# Side-chain replacements in a nanobody against a nucleoside phosphorylase

The target was the pyrimidine/purine nucleoside phosphorylase of Shewanella amazonensis: MKVLENVNVALKANVYFDGKVTSRAIYVGGQKQTIGVVLPGEYEFSTTQPEQMQVTSGSFEVLLPGESQWQTFAEGSTFNLDADVSFSIRATDVAEYLCSYL

The starting binder was a 123-residue nanobody: QVQLVESGGGMVQPGGSLRLSCAASGFTLIHHRIHWVRRAPGKGPEWVSTISRFGPDHYYADSVKGRFTISRDNAKNTLYLQMNSLKPEDTALYYCAKLFISLDEGEEYHGYWGQGTQVTVSS

Co-folded model of the target and the binder:
Amino acid sequence: MKVLENVNVALKANVYFDGKVTSRAIYVGGQKQTIGVVLPGEYEFSTTQPEQMQVTSGSFEVLLPGESQWQTFAEGSTFNLDADVSFSIRATDVAEYLCSYL
Amino acid sequence: QVQLVESGGGMVQPGGSLRLSCAASGFTLIHHRIHWVRRAPGKGPEWVSTISRFGPDHYYADSVKGRFTISRDNAKNTLYLQMNSLKPEDTALYYCAKLFISLDEGEEYHGYWGQGTQVTVSS
């Protein structure tokens, strides 16, 4: 079981689409990251700066910016995102992520 | 230039019905997930309904399930929300929107919004 240690946690989560996606800010060494929980469904995400998405539980199908085919990312895998892009994520079961800045 | 224009709001008694329209320009609705979102006085945005790309999946918030129906007319590039059995708690400014969850900003959806159409349900 992976555990992040010595982390500050924002007490209020962001809740989207009636709870189908939630996210929470955490601070690791003073650096903001977000952890999220995604219920089954398809969602669109966006960035304003370069970020890395790490799958921490379950798996996602992802349609990366500019691509025409979905790719599967399993637990433990990562993908990077440029600033100011949008992309799609789809989950068939509950899945979770950690998003960090690059 | 992307634009969304809502219409069809008005005043109605409890139990009544309204159909909202959202005319899109600058993009083709069928290619996008599009949402209805409402904002009641003094409250933040509340997601209401979603229609999937190319059609088949329709999603609803629990508070409106069974009463509201989302639909799309591809020839007119127009989204609809049929609202039946309206209740006073449905009173709100209704927007259609293309929404994204921001990975780096906290509390709100990002996206493109219309100006909204007012729905008022009162006896």
């Amino acid at each position: 079981m992976k555990v992040l240690e010595n982390v500050n946690v924002a007490l209020k989560a962001n809740v989207y689409f009636d709870g189908k996606v939630t996210s929470r800010a955490i601070y690791v060494g003073g650096q903001k990251q977000t952890i999220g929980v995604v219920l089954p469904g398809e969602y669109e995400f966006s960035t304003t700066q370069p970020e890395q998405m790490q799958v921490t539980s379950g798996s996602f199908e992802v349609l990366l910016p500019g691509e025409s085919q979905w790719q599967t990312f399993a637990e433990g895998s990562t993908f990077n995102l440029d600033a100011d892009v949008s992309f799609s994520i789809r989950a068939t079961d509950v899945a979770e992520y950690l998003c960090s800045y690059l | 230039q992307v634009q969304l224009v809502e219409s069809g709001g008005g005043m109605v008694q409890p139990g009544g019905s309204l159909r909202l329209s959202c005319a899109a320009s600058g993009f083709t609705l069928i290619h996008h997930r599009i949402h209805w979102v409402r904002r009641a006085p003094g409250k933040g945005p509340e997601w209401v309904s979603t229609i999937s790309r190319f059609g088949p999946d329709h999603y609803y918030a629990d508070s409106v399930k069974g009463r509201f129906t989302i639909s799309r007319d591809n020839a007119k590039n127009t989204l609809y929300l049929q609202m039946n059995s309206l209740k006073p708690e449905d009173t709100a400014l209704y927007y259609c929107a293309k929404l994204f969850i921001s990975l780096d900003e906290g509390e709100e959806y990002h996206g493109y919004w219309g100006q909204g159409t007012q729905v008022t349900v009162s006896s």

The site lay mainly on target strands, combining aromatic Y16, F17 and F45 with acidic E42 and E44. The binder's CDR3 paired with the backbone of target E44 and S46, placing I101 and L103 against hydrophobic side chains. All structures and binding outcomes here came from prediction rather than measurement. Numbering is sequential along each chain and follows no antibody scheme.

## 1. F100L, E105N and G106P

The F100L, E105N and G106P variant showed far poorer predicted binding than the start. In CDR3, F100 had rested on target E44, F45, S46 and S86, while the G106 backbone hydrogen-bonded to target N14 and Y16. No reliable pose emerged, and no single replacement could be blamed.

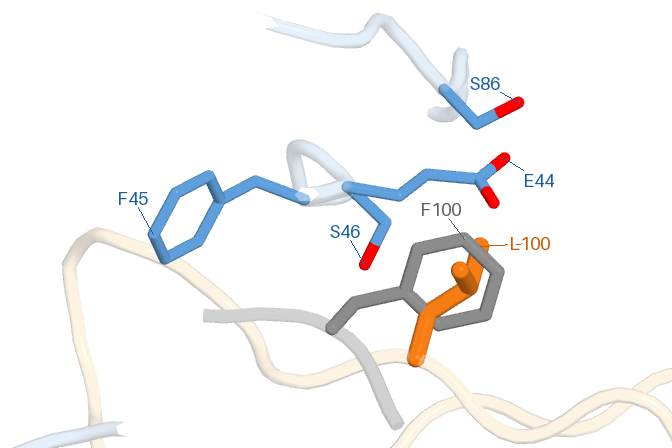
F100L beside target E44, F45, S46 and S86, with the old side chain gray, the new one orange and target residues blue. These views use one predicted model apiece and draw its polar contacts as dashes; the discussion ignores those that don't recur across predictions.

## 2. D57F, F100L and G106P

Predicted binding after D57F, F100L and G106P was far worse than that of the start. D57, in CDR2, had made no lasting contact, and again the binder could not be placed reliably. Suspicion fell on the shared F100L and G106P, which respectively removed an aromatic ring and restricted the backbone.

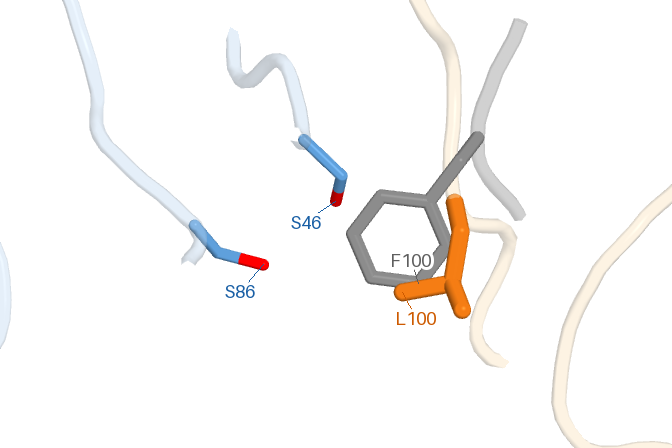
F100L near target S46 and S86, with the old binder laid onto the new pose.

## 3. R33F and D104E

The modelled interface after R33F and D104E was plausibly more stable, making this the best design so far. In CDR1, F33 exchanged arginine's hydrogen bond to the target E42 backbone for packing along E42, Y43 and E44. In CDR3, residue 104 moved from target T47, T48 and acidic E51 to K32 and Y101. Broader packing or reduced repulsion may have helped, although the pose also shifted.

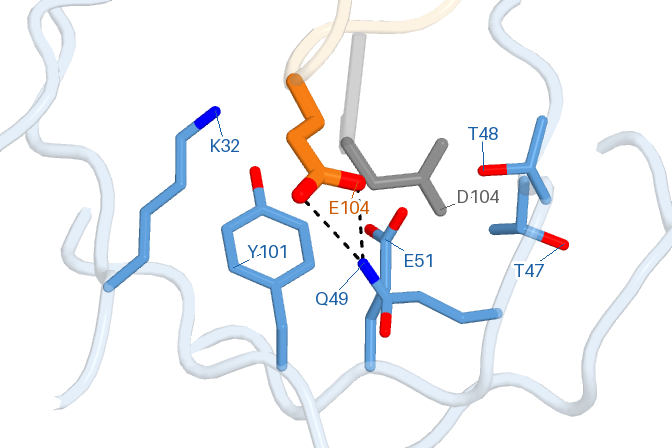
D104E among target K32, T48, E51 and Y101.

## 4. S102Y

The S102Y replacement seemed to help predicted binding slightly and was kept. This CDR3 serine had bonded to target Y16 through its backbone, whereas tyrosine lay against target S46, T47 and T48, perhaps covering more surface.

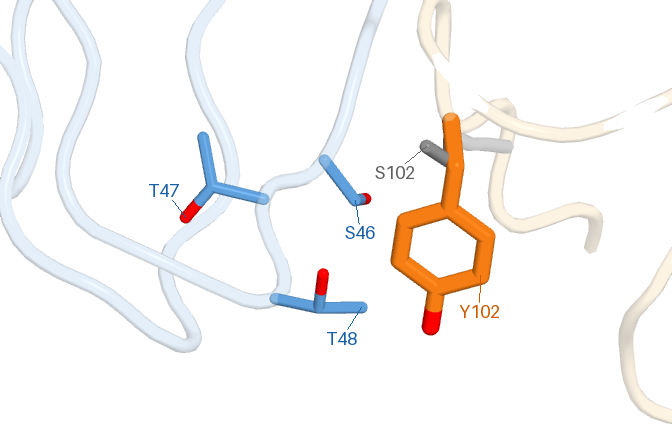
S102Y beside target S46, T47 and T48.

## 5. E104D

Per the model, E104D probably left recognition of the target intact. The shorter acid lost a hydrogen bond to target T48 but avoided the like charge of E51, effects that may have cancelled. Design 4 remained the best so far.

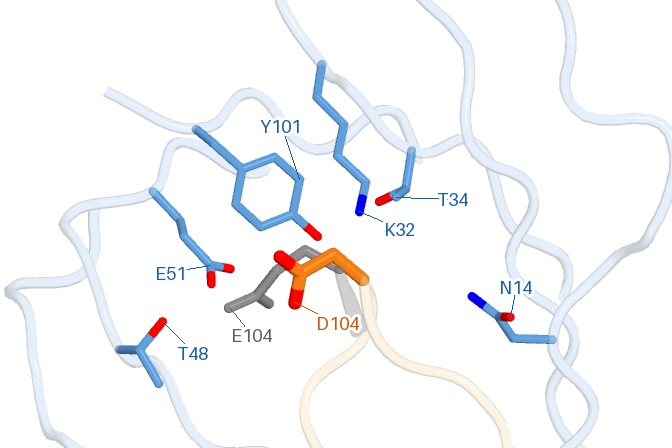
E104D near target K32, T48, E51 and Y101.

## 6. R53P, D57F and E104D

The R53P, D57F and E104D variant showed essentially unchanged predicted binding and was set aside. In CDR2, P53 met target L63 and F57 covered target E42, while binder D104 formed a salt bridge with target K32. Binder H35 and W47 lost contact with target F17, possibly offsetting those gains.

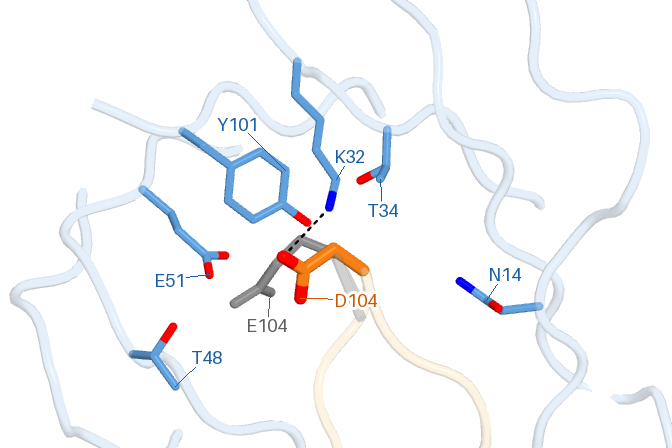
E104D with target K32, T48, E51 and Y101.

## 7. D57F and G106P

Predicted binding after D57F and G106P was on par with that of design 4, which was retained. Binder F57 replaced a like-charge approach to target E42 with packing, and binder P106 settled against target N14. These attractive-looking contacts brought no net gain.

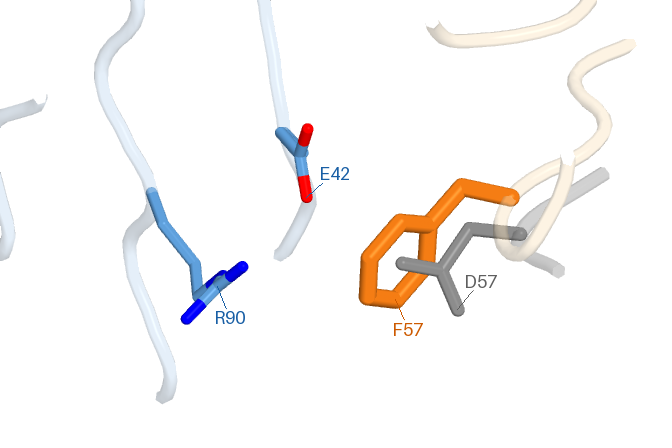
D57F beside target E42 and R90.

## 8. S52H

The modelled interface after S52H was plausibly less stable, and serine was kept. It had only grazed target E42 from CDR2, whereas histidine hydrogen-bonded to both its side chain and backbone. However, the salt bridge from binder K98 to target E44 disappeared, suggesting that the added bulk disturbed contacts elsewhere.

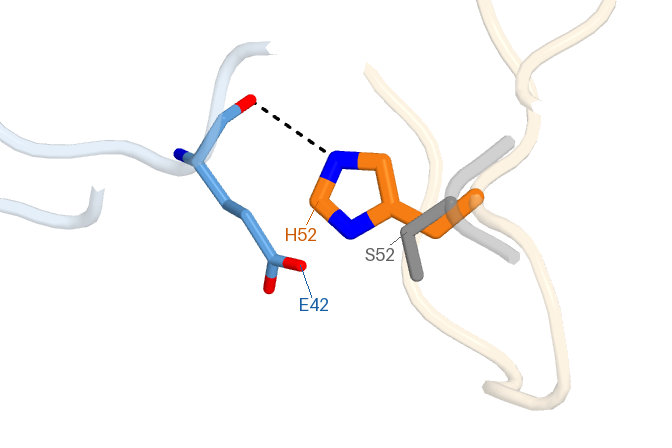
S52H beside target E42.

## 9. E105N and G106P

The E105N and G106P replacements seemed to do nothing for predicted binding, leaving design 4 in place. The backbone hydrogen bond of binder residue 105 merely switched from target N14 to Y16, and the proline scarcely reached N14.

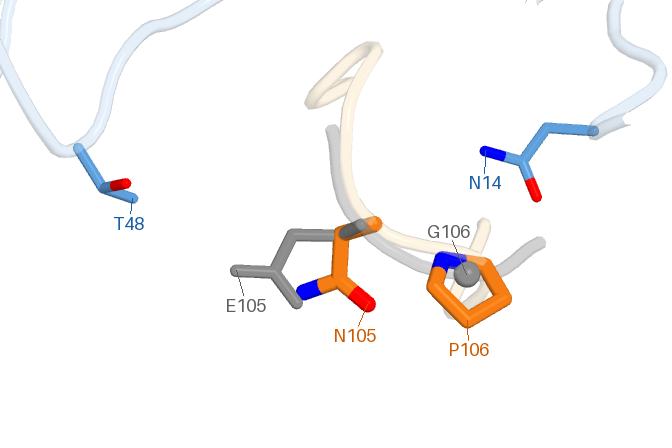
E105N and G106P with target N14 and T48.

## 10. I34M, D57F, Y102R and E104D

Per the model, I34M, D57F, Y102R and E104D together probably enhanced recognition, and all were carried forward. Binder R102 hydrogen-bonded to target T48 and, through its backbone, to Y16, where tyrosine had offered only packing. Binder F57 covered target G41 and E42, binder D104 formed a salt bridge with target K32, and M34 in CDR1 made no lasting contact. D57F and E104D had brought no gain in design 6, hinting at a role for R102 without isolating it.

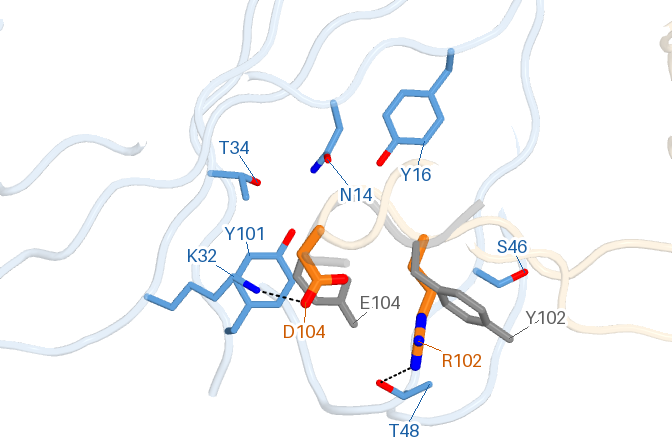
E104D and Y102R among target Y16, K32, T48 and Y101.

## 11. I30G and F100L

The I30G and F100L variant showed about the same predicted binding as design 10 and was not adopted. CDR1 position 30 had no persistent contact, and binder L100 touched target S46 as phenylalanine had. Leucine was tolerated here, despite loss of the bridge from binder K98 to target E44.

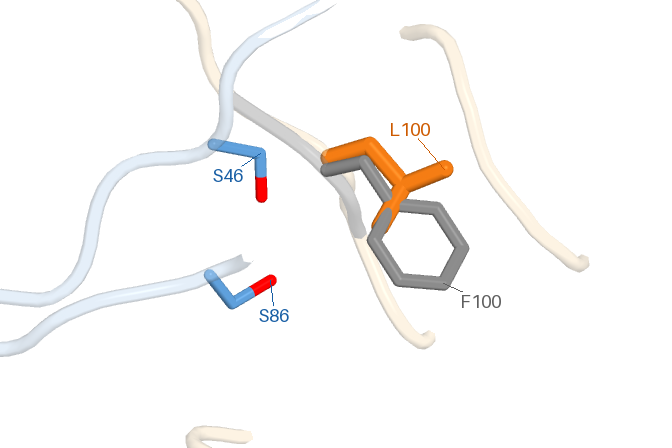
F100L beside target S46 and S86.

## 12. F57D, F100L and G106P

Predicted binding after F57D, F100L and G106P was far worse than that of design 10. Binder D57 bonded to the target E42 backbone but brought two acids together. Binder K98 and R102 also lost their links to target E44 and T48, respectively. Repulsion may have contributed, as may the pairing of L100 with P106 seen in designs 1 and 2.

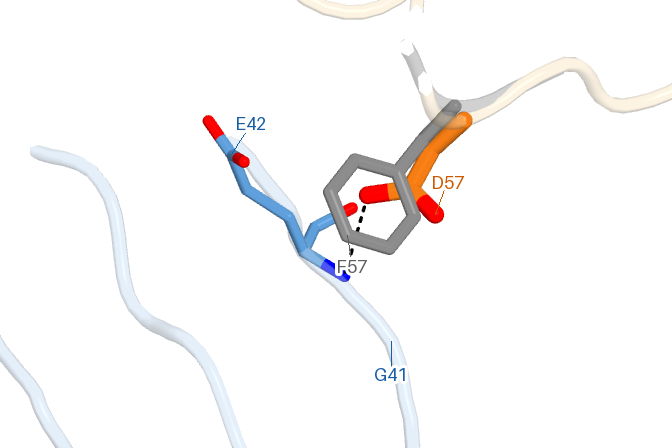
F57D beside target G41 and E42.

## 13. E105N and G106P

The modelled interface after E105N and G106P was plausibly as stable as that of design 10, which stayed the best so far. The binder's N105 backbone bonded to target Y16, and its P106 lay against target N14 and Y16. In possible compensation, binder W47 left target D18 and binder R102 lost its bond to target T48.

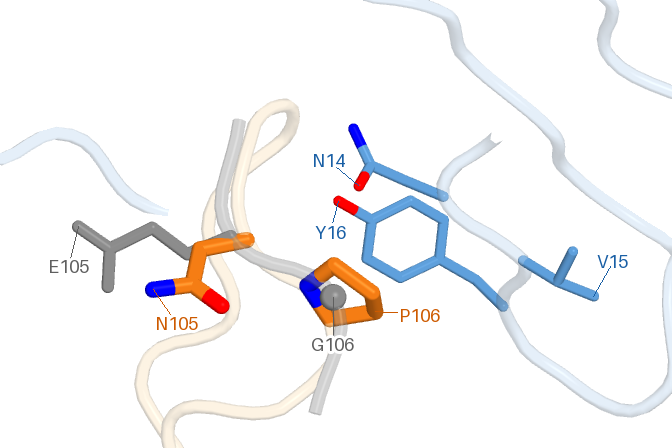
G106P and E105N beside target N14, V15 and Y16.

## 14. H58T, E105N and G106P

The H58T, E105N and G106P replacements seemed to help predicted binding and were kept. The new contacts of design 13 recurred without its losses. Only H58T distinguished the two, yet neither residue at this CDR2 position engaged the target steadily, so its benefit here was presumably indirect.

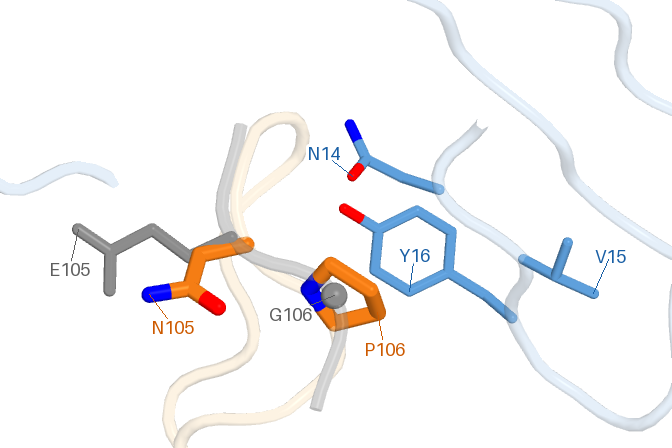
G106P and E105N with target N14, V15 and Y16.

## 15. L29F, H32N and E107D

Per the model, L29F, H32N and E107D probably enhanced recognition slightly, giving a new best design so far. In CDR1, position 29 stayed off the interface and position 32 only brushed target E44, while CDR3 position 107 lost a salt bridge to target K12. The contacts did not explain the gain.

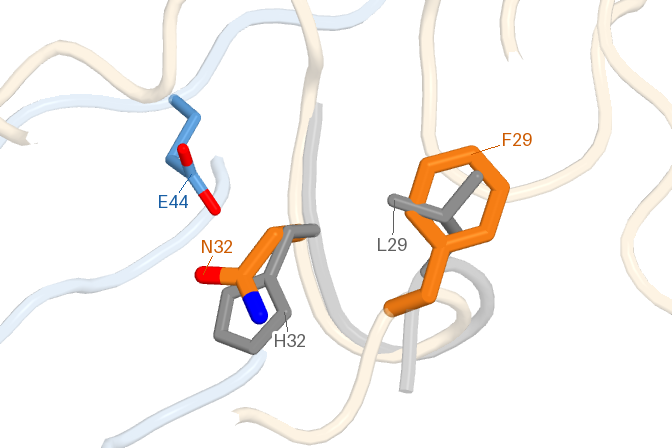
H32N and L29F with target E44.

## 16. R53F and F57K

The R53F and F57K variant showed far poorer predicted binding than design 15. Binder K57 exchanged packing for a salt bridge with target E42, and F53 spread over target L63 to G66, a stretch arginine had hardly reached. The pose shifted, separating binder F33 from target E42 and Y43, and binder W47 from target F17. The new contacts may have drawn the nanobody out of a better arrangement.

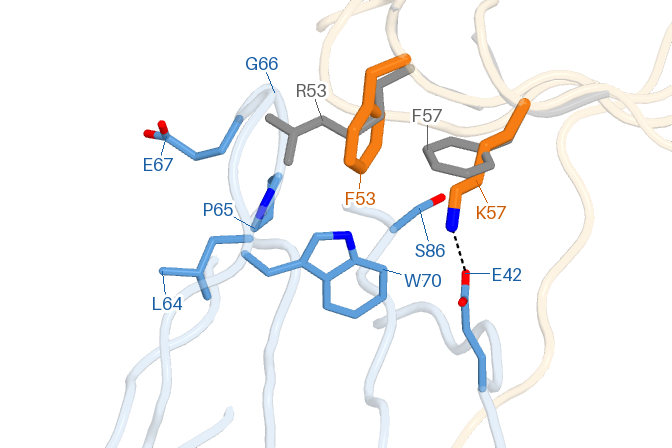
R53F and F57K near target E42, L64, P65, G66 and S86, with the old binder laid onto the new pose.

## 17. T28P, F100L, L103P and D107G

Predicted binding after T28P, F100L, L103P and D107G was far worse than that of design 15. Binder P103 kept contact with target F45 but lost leucine's reach to M53 and Y97, plausibly underfilling a hydrophobic pocket. Binder positions 28 and 107 made no lasting contacts. L100 again coincided with P106, however, so L103P could not take sole blame.

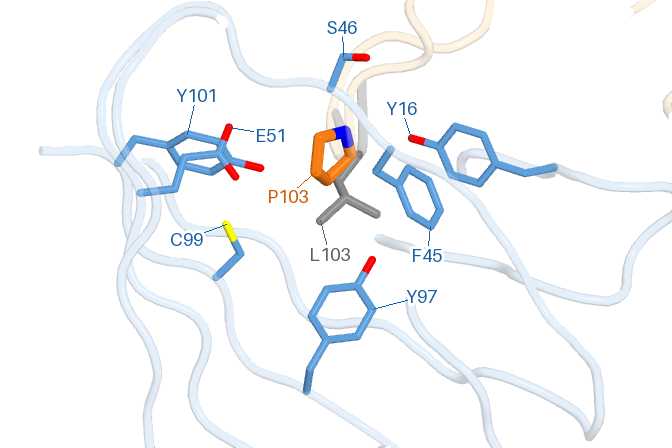
L103P among target Y16, F45, Y97 and C99.

## What the predictions favored

Design 15 was the best overall, with a confidently modelled interface and far better predicted binding than the start: QVQLVESGGGMVQPGGSLRLSCAASGFTFIHNFMHWVRRAPGKGPEWVSTISRFGPFTYYADSVKGRFTISRDNAKNTLYLQMNSLKPEDTALYYCAKLFIRLDNPDEYHGYWGQGTQVTVSS

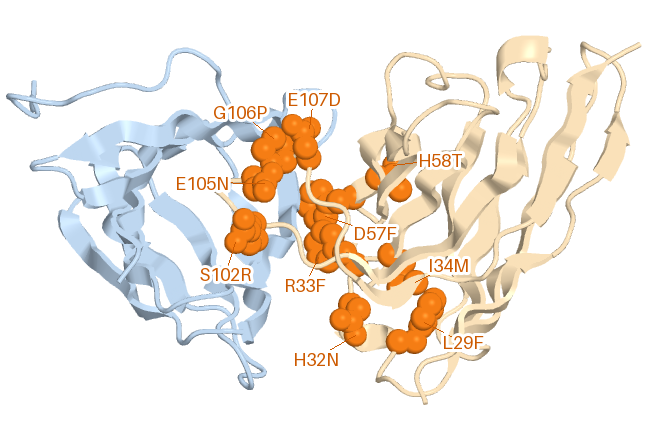
The final complex, with the target pale blue, the binder pale orange and side chains that differ from the start as orange spheres.

The predictions favored a CDR3 with hydrophobic anchors: I101 against target Y16, F17 and F45, and L103 reaching target F45, M53 and Y97. Backbone hydrogen bonds to target Y16, S23 and S46 held this loop. Around it, basic K98 paired with target E44, R102 bonded to target T48, and acidic D104 paired with target K32, although either acid had served at 104.

Outside CDR3, the favored binder presented aromatic rings: F33 and F57 along target G41 to E44, and W47 and Y59 on target F17. Several of these positions were never varied and others changed only in groups, so their individual contributions remained inferences.

The predictions disfavored histidine at binder position 52, F53 with K57, and the combinations that introduced P103 or restored D57. Every design carrying both L100 and P106 fared far worse, although each was tolerated without the other. New hydrogen bonds or salt bridges did not reliably improve predicted binding when established contacts were lost alongside them.